# Side-chain swaps in a minibinder against BcsS

The target is the cellulose biosynthesis protein BcsS from Oxalobacteraceae, or possibly one domain of it.

Target sequence: MRVSTRYRQPLRTLALSVLPWLLSPAAQAQLSGSAGLLSNYLYRGISLSDAKPAARLALNYDGTAGWYAGGQVVTGQLVGEPHRSAQWTGYAGYAQRLPSGLSWETGVSAYAFPHNSNWSFREVYVGLAGSKLSGRLHYSPDYLGFGERTLYGELNGGSMLAPRVQAFWHGGYLYSRDNALSRRAEARIGLATAHQGWQAQVSLEVTRLRSGTTSGRYGAATTAADGGWPHQFVVTVARAF

Starting binder: MTKEEKEKIIKEVLELAKKYKILEPELSGGMSQFLFTILMLYLDEKNIPMDDISLKDMYDIVDEVFKRL

This is the structural model for those sequences.
């Protein structure tokens, strides 16, 4: 599989082309976006940037009746691949408020790796969100690189520790019906702040890997001894527009 | 903080949250992290010192913004 320069250039060109459009009054009413840098792109406990820095660009459209759609691109490098790649994500969904005050959602998502199309996959998801805690459950018939049937569950939360200091956490579990070696837990805890339009955070990210899930399957992305508790510190800076 | 001051902040933070909702799925802390992030950005934009707002007020504002969002 070959990633053409066309796919890499659309990532850079998209960012430059979208900025002027987002400054128009009409575009700002219907569309939102963000850009960010990460020291390492950890996706469900696995690095998709080969433990190297990554850039993210995201766009979202919110409709009037609870429908939404959007996507993002994150630069990266997959294990065993001699060249850089990117994760392209697209999603569409529906969200509504329950009488209890919680929000629920359901949707579909697709993940494409143009240079590594065998890693591409699709999911359906459901979620619940409160003001303090939220969660999602994702099902894939063809998960990431190996076509496994998977169920991924996550919980997310945050709290203010002080007026300028926010704590956040995330926990997730990937269950694979087709390969027990793919089953893993991961957690993220961190501190964040925001200042003058910028959001910055630092986190400790920990993954519990099964024995035999070494570099051959996920490469240096985990940086862990087989079956261990790999951990990494990640720094992220982002800005919405 | 008076009820009037808090209500003004809630309304303006709500509009900012609608504008920057794209940040929510990018944040590991989900909706909770998103709402506090938007509040911090709002306070900076309005030059409101964060030392002038209690944690209780911040939680009250975020809870009400969530209800209206």
């Amino acid at each position: 599989m070959r990633v053409s320069t066309r796919y890499r250039q659309p990532l850079r060109t998209l960012a430059l082309s979208v900025l002027p459009w987002l400054l128009s009054p009409a575009a700002q009413a219907q569309l939102s976006g963000s850009a960010g840098l990460l020291s390492n792109y950890l996706y469900r406990g696995i690095s998709l940037s080969d433990a190297k820095p990554a850039a993210r660009l995201a766009l979202n459209y919110d409709g009037t009746a609870g429908w939404y759609a959007g996507g993002q691109v994150v630069t990266g490098q997959l294990v065993g691949e001699p060249h850089r790649s990117a994760q392209w994500t697209g999603y569409a969904g529906y969200a509504q408020r329950l009488p209890s005050g919680l929000s629920w959602e359901t949707g579909v998502s697709a993940y494409a790796f143009p240079h590594n199309s065998n890693w591409s996959f699709r999911e359906v998801y459901v979620g619940l969100a409160g003001s303090k805690l939220s969660g999602r459950l994702h099902y894939s018939p063809d998960y990431l690189g190996f076509g496994e049937r998977t169920l991924y569950g996550e919980l997310n939360g945050g709290s203010m520790l002080a007026p300028r200091v926010q704590a956040f956490w995330h926990g997730g579990y990937l269950y694979s019906r087709d390969n027990a070696l793919s089953r893993r837990a991961e957690a993220r805890i961190g501190l964040a702040t925001a200042h003058q339009g910028w959001q910055a955070q630092v986190s400790l990210e920990v993954t519990r890997l099964r024995s035999g899930t070494t570099s051959g399957r996920y490469g240096a992305a985990t940086t862990a001894a087989d079956g261990g508790w790999p951990h990494q510190f990640v720094v992220t800076v982002a800005r919405a527009f | 903080m008076t009820k009037e001051e808090k209500e003004k902040i809630i309304k303006e933070v709500l509009e900012l949250a609608k504008k920057y909702k794209i940040l929510e799925p990018e944040l590991s802390g989900g909706m909770s992290q998103f709402l506090f992030t938007i509040l911090m950005l709002y306070l900076d934009e309005k030059n409101i010192p964060m030392d002038d707002i209690s944690l209780k007020d911040m939680y009250d504002i975020v809870d009400e913004v969530f209800k209206r969002l």

Nothing here has been tested at the bench: all structures and binding effects are computed.

## The start of helix 2 and the end of helix 3

The first mutant is S32H. Binder Ser32, in helix 2, hydrogen-bonds to the backbone of target Ser131 and Gly158 and rests against Lys132. Computed binding goes down. Histidine keeps these contacts, but binder Leu55 and Phe66 each lose one, so the ring may be too bulky to fit without disturbing helix 3.

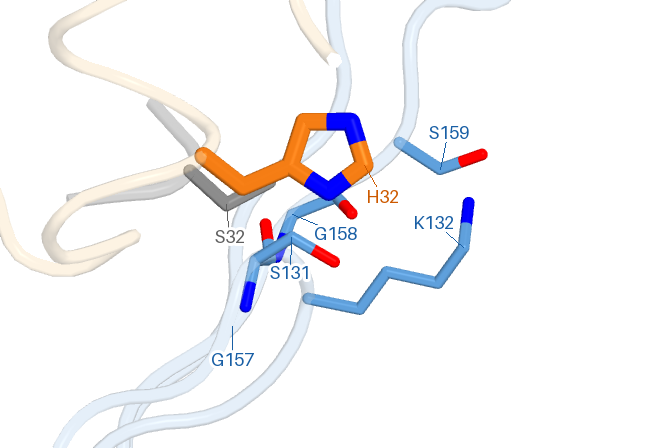
S32H near target Ser131, Lys132 and Gly158, with the old side chain gray, the new one orange and target residues blue. Here and below, any dashes link polar atoms that lie close in one sampled model; the text goes by what most predictions agree on, which may be fewer bonds.

F66Y changes a helix 3 ring that lies against target Arg97 and Ala129 to Ser131. Predicted affinity is about the same, and the parent stays. Tyrosine adds hydrogen bonds to the target backbone at Gly101 and Ala129, perhaps offset by losses elsewhere, including binder Glu24's salt bridge to target Arg136.

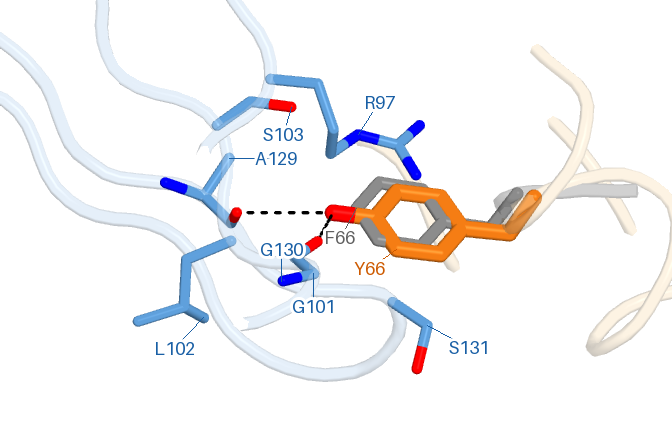
F66Y among target Arg97, Gly101 and Ala129.

## The loops and the far end of helix 2

G30L and L69Y come together. Binder Gly30, in the loop before helix 2, grazes target Ser134 and Asn156, while the terminal Leu69 brushes target Arg97. The pair is predicted to destabilize the complex severely, and no reliable pose emerges. The loop may need glycine's compactness, but either swap could be responsible.

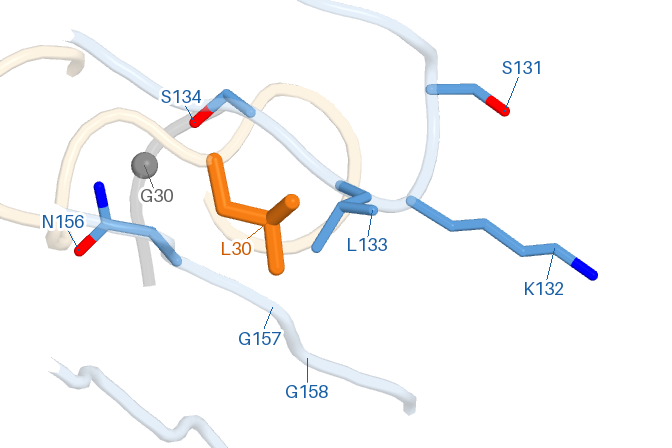
G30L beside target Ser134 and Asn156.

L41Q replaces a helix 2 leucine that sits on target Ala194, His195 and Gly197. This mutant is predicted to bind far more weakly than the parent. It cannot be placed with confidence, plausibly because a polar amide is a poor substitute for leucine's nonpolar packing.

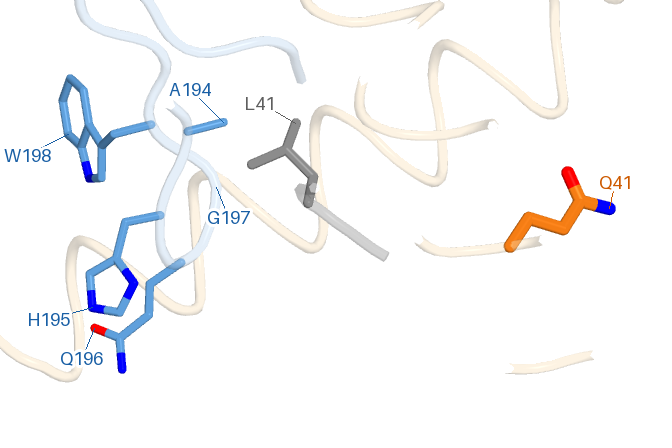
L41Q, overlaid on the parent's pose, by target Ala194, His195 and Gly197.

G29H puts a ring on a loop position that only skims target Asn156 to Gly158, Phe168 and Trp169. Computed binding goes down sharply. Histidine packs against target Asn156 and Phe168 and hydrogen-bonds to Arg188, but binder Tyr20 and Ile22 lose contacts. Making room for it probably pulls helix 1 out of position.

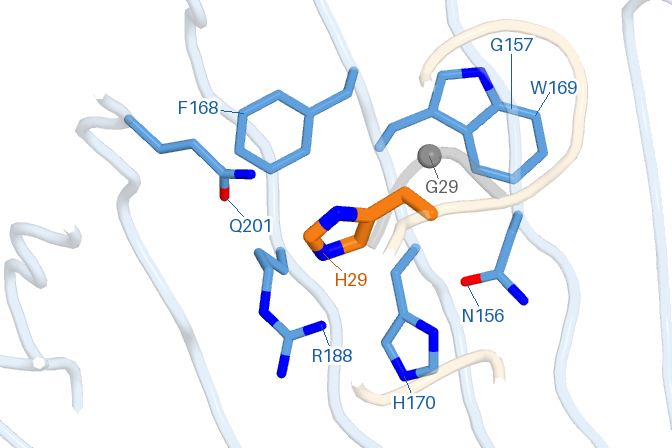
G29H with target Asn156, Phe168 and Arg188.

The next mutant combines S28A and D51E. Binder Ser28 touches target Phe168 and hydrogen-bonds to Arg188, while Asp51, in the loop after helix 2, has no lasting partner. Predicted affinity is higher, and both swaps enter the parent. Ala28 keeps the Phe168 contact, Glu51 forms a salt bridge with target Arg164, and binder Gly29 gains a backbone hydrogen bond to target Gly157. Glutamate's longer reach or a better-seated loop could explain the gain, but neither swap is tested alone.

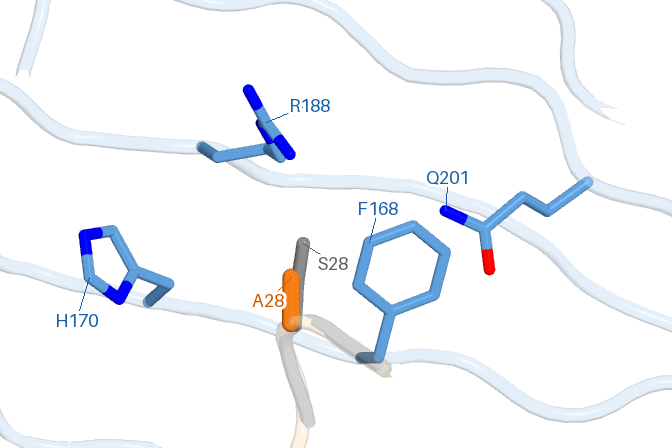
S28A near target Phe168 and Arg188.

## Along the three helices

F66M removes the helix 3 ring from its site on target Arg97 and Ala129 to Ser131. The mutant scores below the parent in predicted binding. Methionine holds on to the latter stretch but loses Arg97, whose hydrogen bond passes to the backbone of binder Lys67. Since tyrosine is tolerated here, an aromatic ring seems to be what matters.

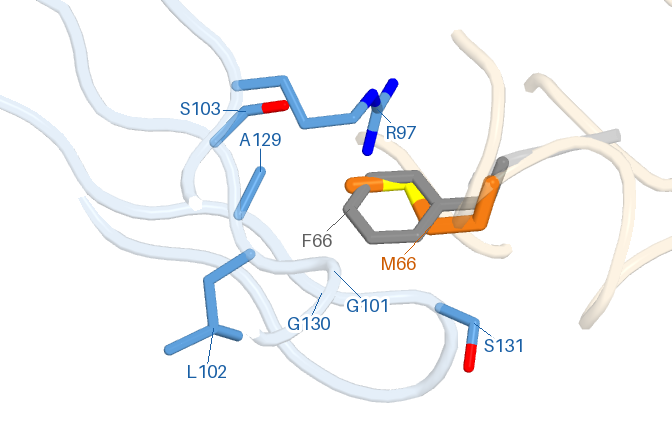
F66M among target Arg97, Ala129 and Ser131.

Q33N shortens a helix 2 glutamine that packs against target Phe168, hydrogen-bonds to Gln201 and bonds through its backbone to Gln166. Predicted affinity is much lower. Asparagine bonds only to Gln166, the pose shifts, and binder Ile22 loses contacts. The amide apparently needs glutamine's extra carbon to reach its partner.

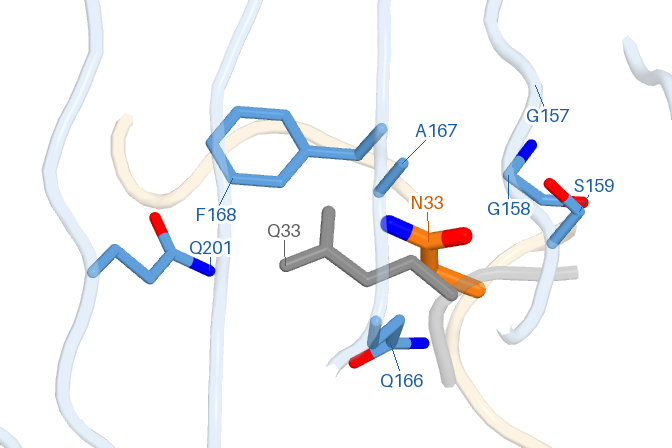
Q33N with target Gln166, Phe168 and Gln201.

In helix 3, Y59D replaces a tyrosine that leans on target Met160 and hydrogen-bonds to its backbone. The swap is predicted to stabilize the complex and is carried forward. Asp59 now touches target Lys132, as does binder Phe36. A negative charge near that lysine may help, although no salt bridge from Asp59 appears.

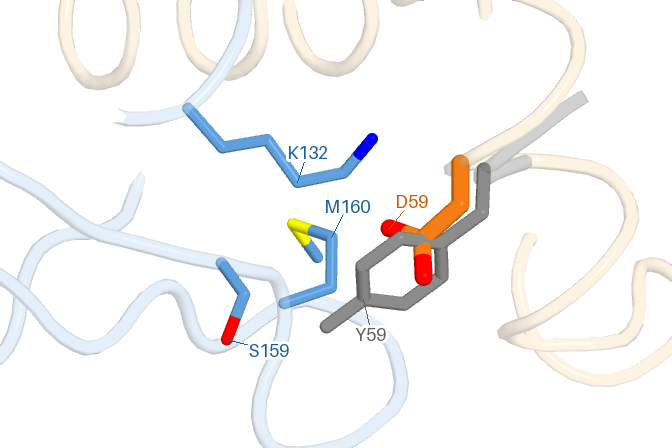
Y59D near target Lys132 and Met160.

E26I alters helix 1. In the current parent, binder Glu26 touches target Tyr43 and forms a salt bridge with Arg44, but also lies near the like charges of Glu123 and Glu154. Computed binding goes up, making this the new parent. Ile26 sits elsewhere, against target Arg56, and binder Ile22 regains contacts with target Ser32 and Leu59. Removing the charge probably relieves repulsion and lets helix 1 settle.

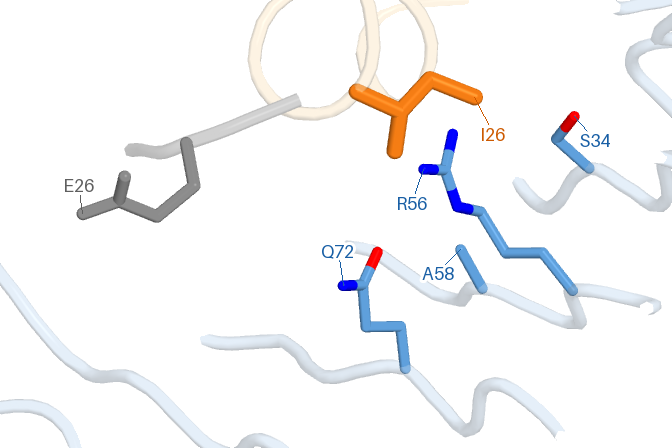
E26I, with the old binder overlaid on the new pose, near target Ser34, Arg56 and Ala58.

## Helix 2 and its flanks

S32A removes the hydroxyl from the binder serine that bonds to the backbone of target Ser131 and Gly158. Predicted affinity is far lower, with no dependable pose. Together with the milder loss for histidine, this suggests the site needs a hydrogen-bonding side chain, preferably a small one.

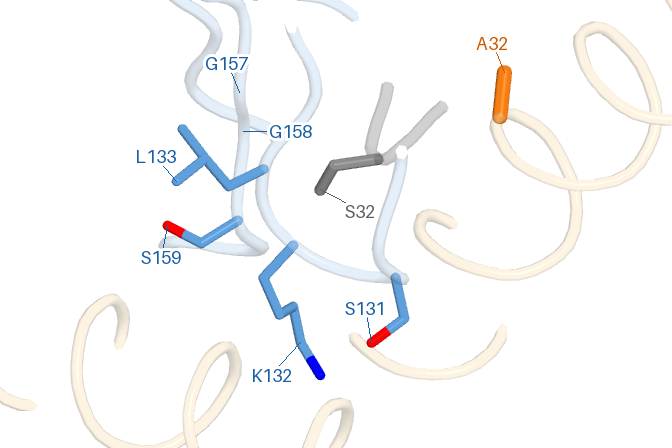
S32A, overlaid on the parent's pose, near target Ser131 and Gly158.

L41A trims the binder leucine resting on target Ala194 and Gly197. The resulting design is predicted to bind much more weakly. Alanine makes no stable contact, and binder Met31 loses its backbone bond to target Ser134. Given the glutamine result, this position seems to need both size and nonpolar character.

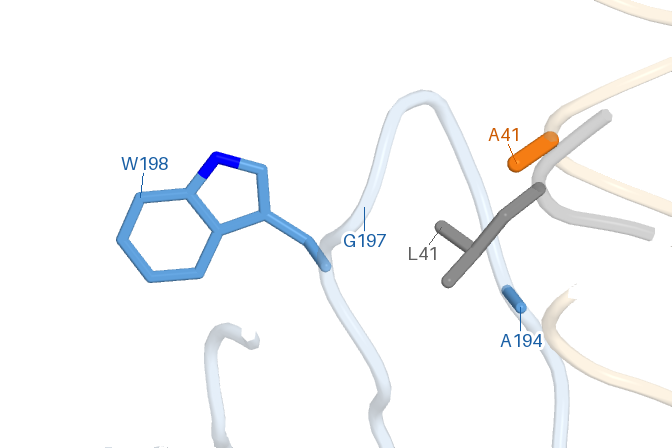
L41A beside target Ala194 and Gly197.

Y20H and L23A change helix 1 where both residues touch target Ala240 and Tyr20 also meets Phe241. Computed binding goes down. His20 keeps both partners, but Ala23 lies against target Tyr68 and Tyr91, and binder Ile22 loses contacts. Reduced nonpolar bulk may let the helix slip, though the two effects cannot be separated.

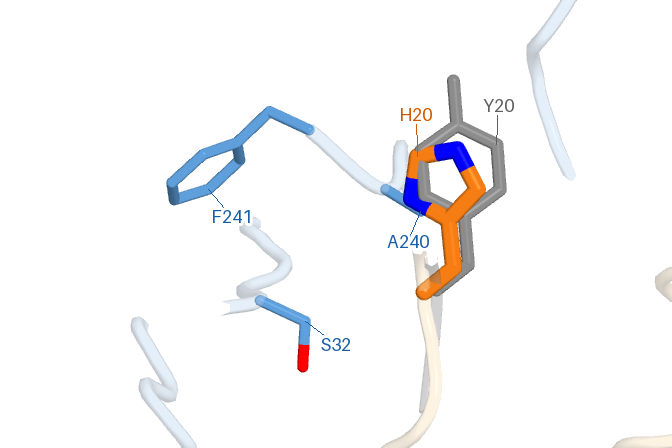
Y20H by target Ala240 and Phe241.

G30H is paired with K67A. Binder Gly30 lightly contacts target Ser134 and Asn156, and Lys67 in helix 3 just reaches target Arg97. Together the swaps are predicted to destabilize the complex. His30 packs against Asn156, Ala67 remains peripheral, and binder Ile22 again loses contacts. Loop crowding would fit both Gly30 mutants, but each carries a second swap.

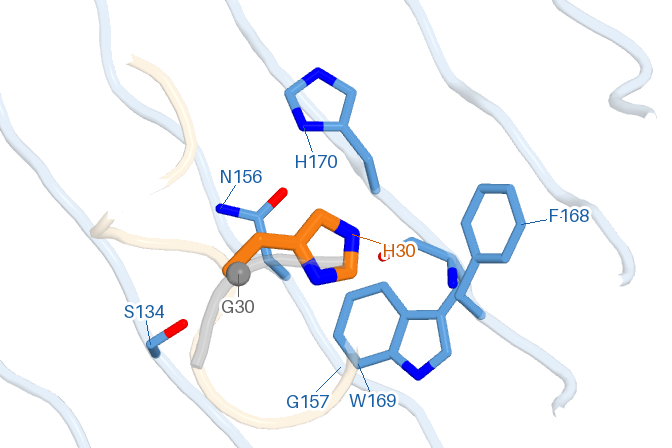
G30H near target Ser134 and Asn156.

M40L introduces a branch in helix 2, where methionine packs against target Met160, Arg164 and Thr193. In predicted binding it scores far below the parent. Leucine keeps the same partners, so local contacts do not explain the drop. Binder Ala28 and Gly29 lose their hold on the target, which may mean the branched shape tilts the helix.

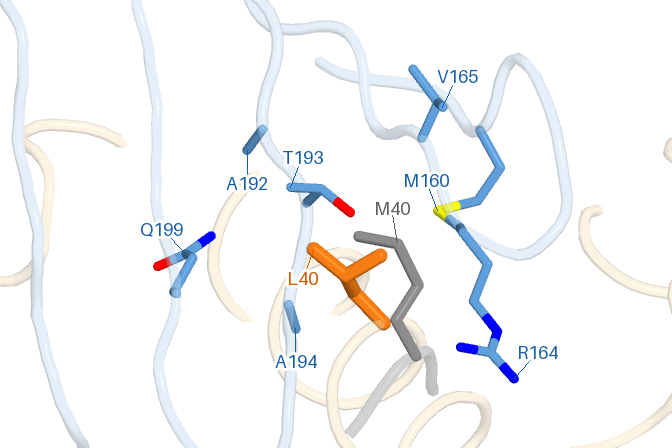
M40L among target Met160, Arg164 and Thr193.

## The interface as a whole

The best design carries E26I, S28A, D51E and Y59D. It has a confidently modelled interface and is predicted to bind far more tightly than the starting binder.

Final binder: MTKEEKEKIIKEVLELAKKYKILEPILAGGMSQFLFTILMLYLDEKNIPMEDISLKDMDDIVDEVFKRL

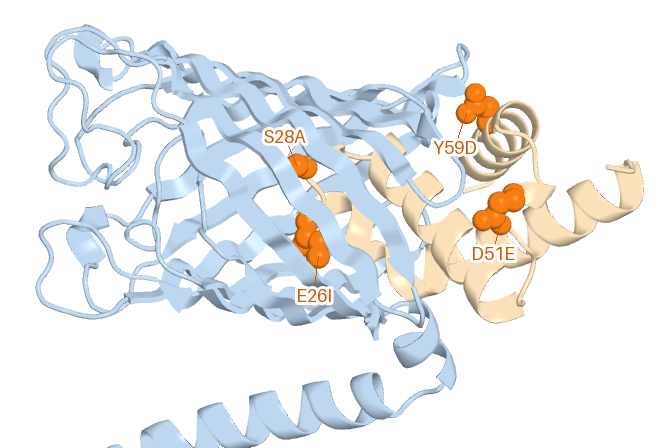
The final complex, with the target pale blue, the binder pale orange and the changed side chains as orange spheres.

The predictions favor a binder anchored by helix 2. It needs a small hydrogen-bonding serine at 32 for the target backbone at Ser131 and Gly158, and a full-length glutamine at 33 to reach target Gln201. Unbranched methionine suits 40, against target Met160, and bulky, nonpolar leucine suits 41, over target Ala194.

Around that core, they favor glycine at binder position 29, isoleucine at 26, aspartate at 59 near target Lys132, and an aromatic ring at 66 by target Arg97. Binder Ala28 and Glu51 are supported only as a pair. Avoid shortening the helix 2 anchors or adding bulk at 29, and be wary of enlarging Gly30 or shrinking Tyr20 and Leu23 together. Several mutants predicted to bind more weakly also loosen binder Ile22, so a new local contact is worth little if it unseats helix 1.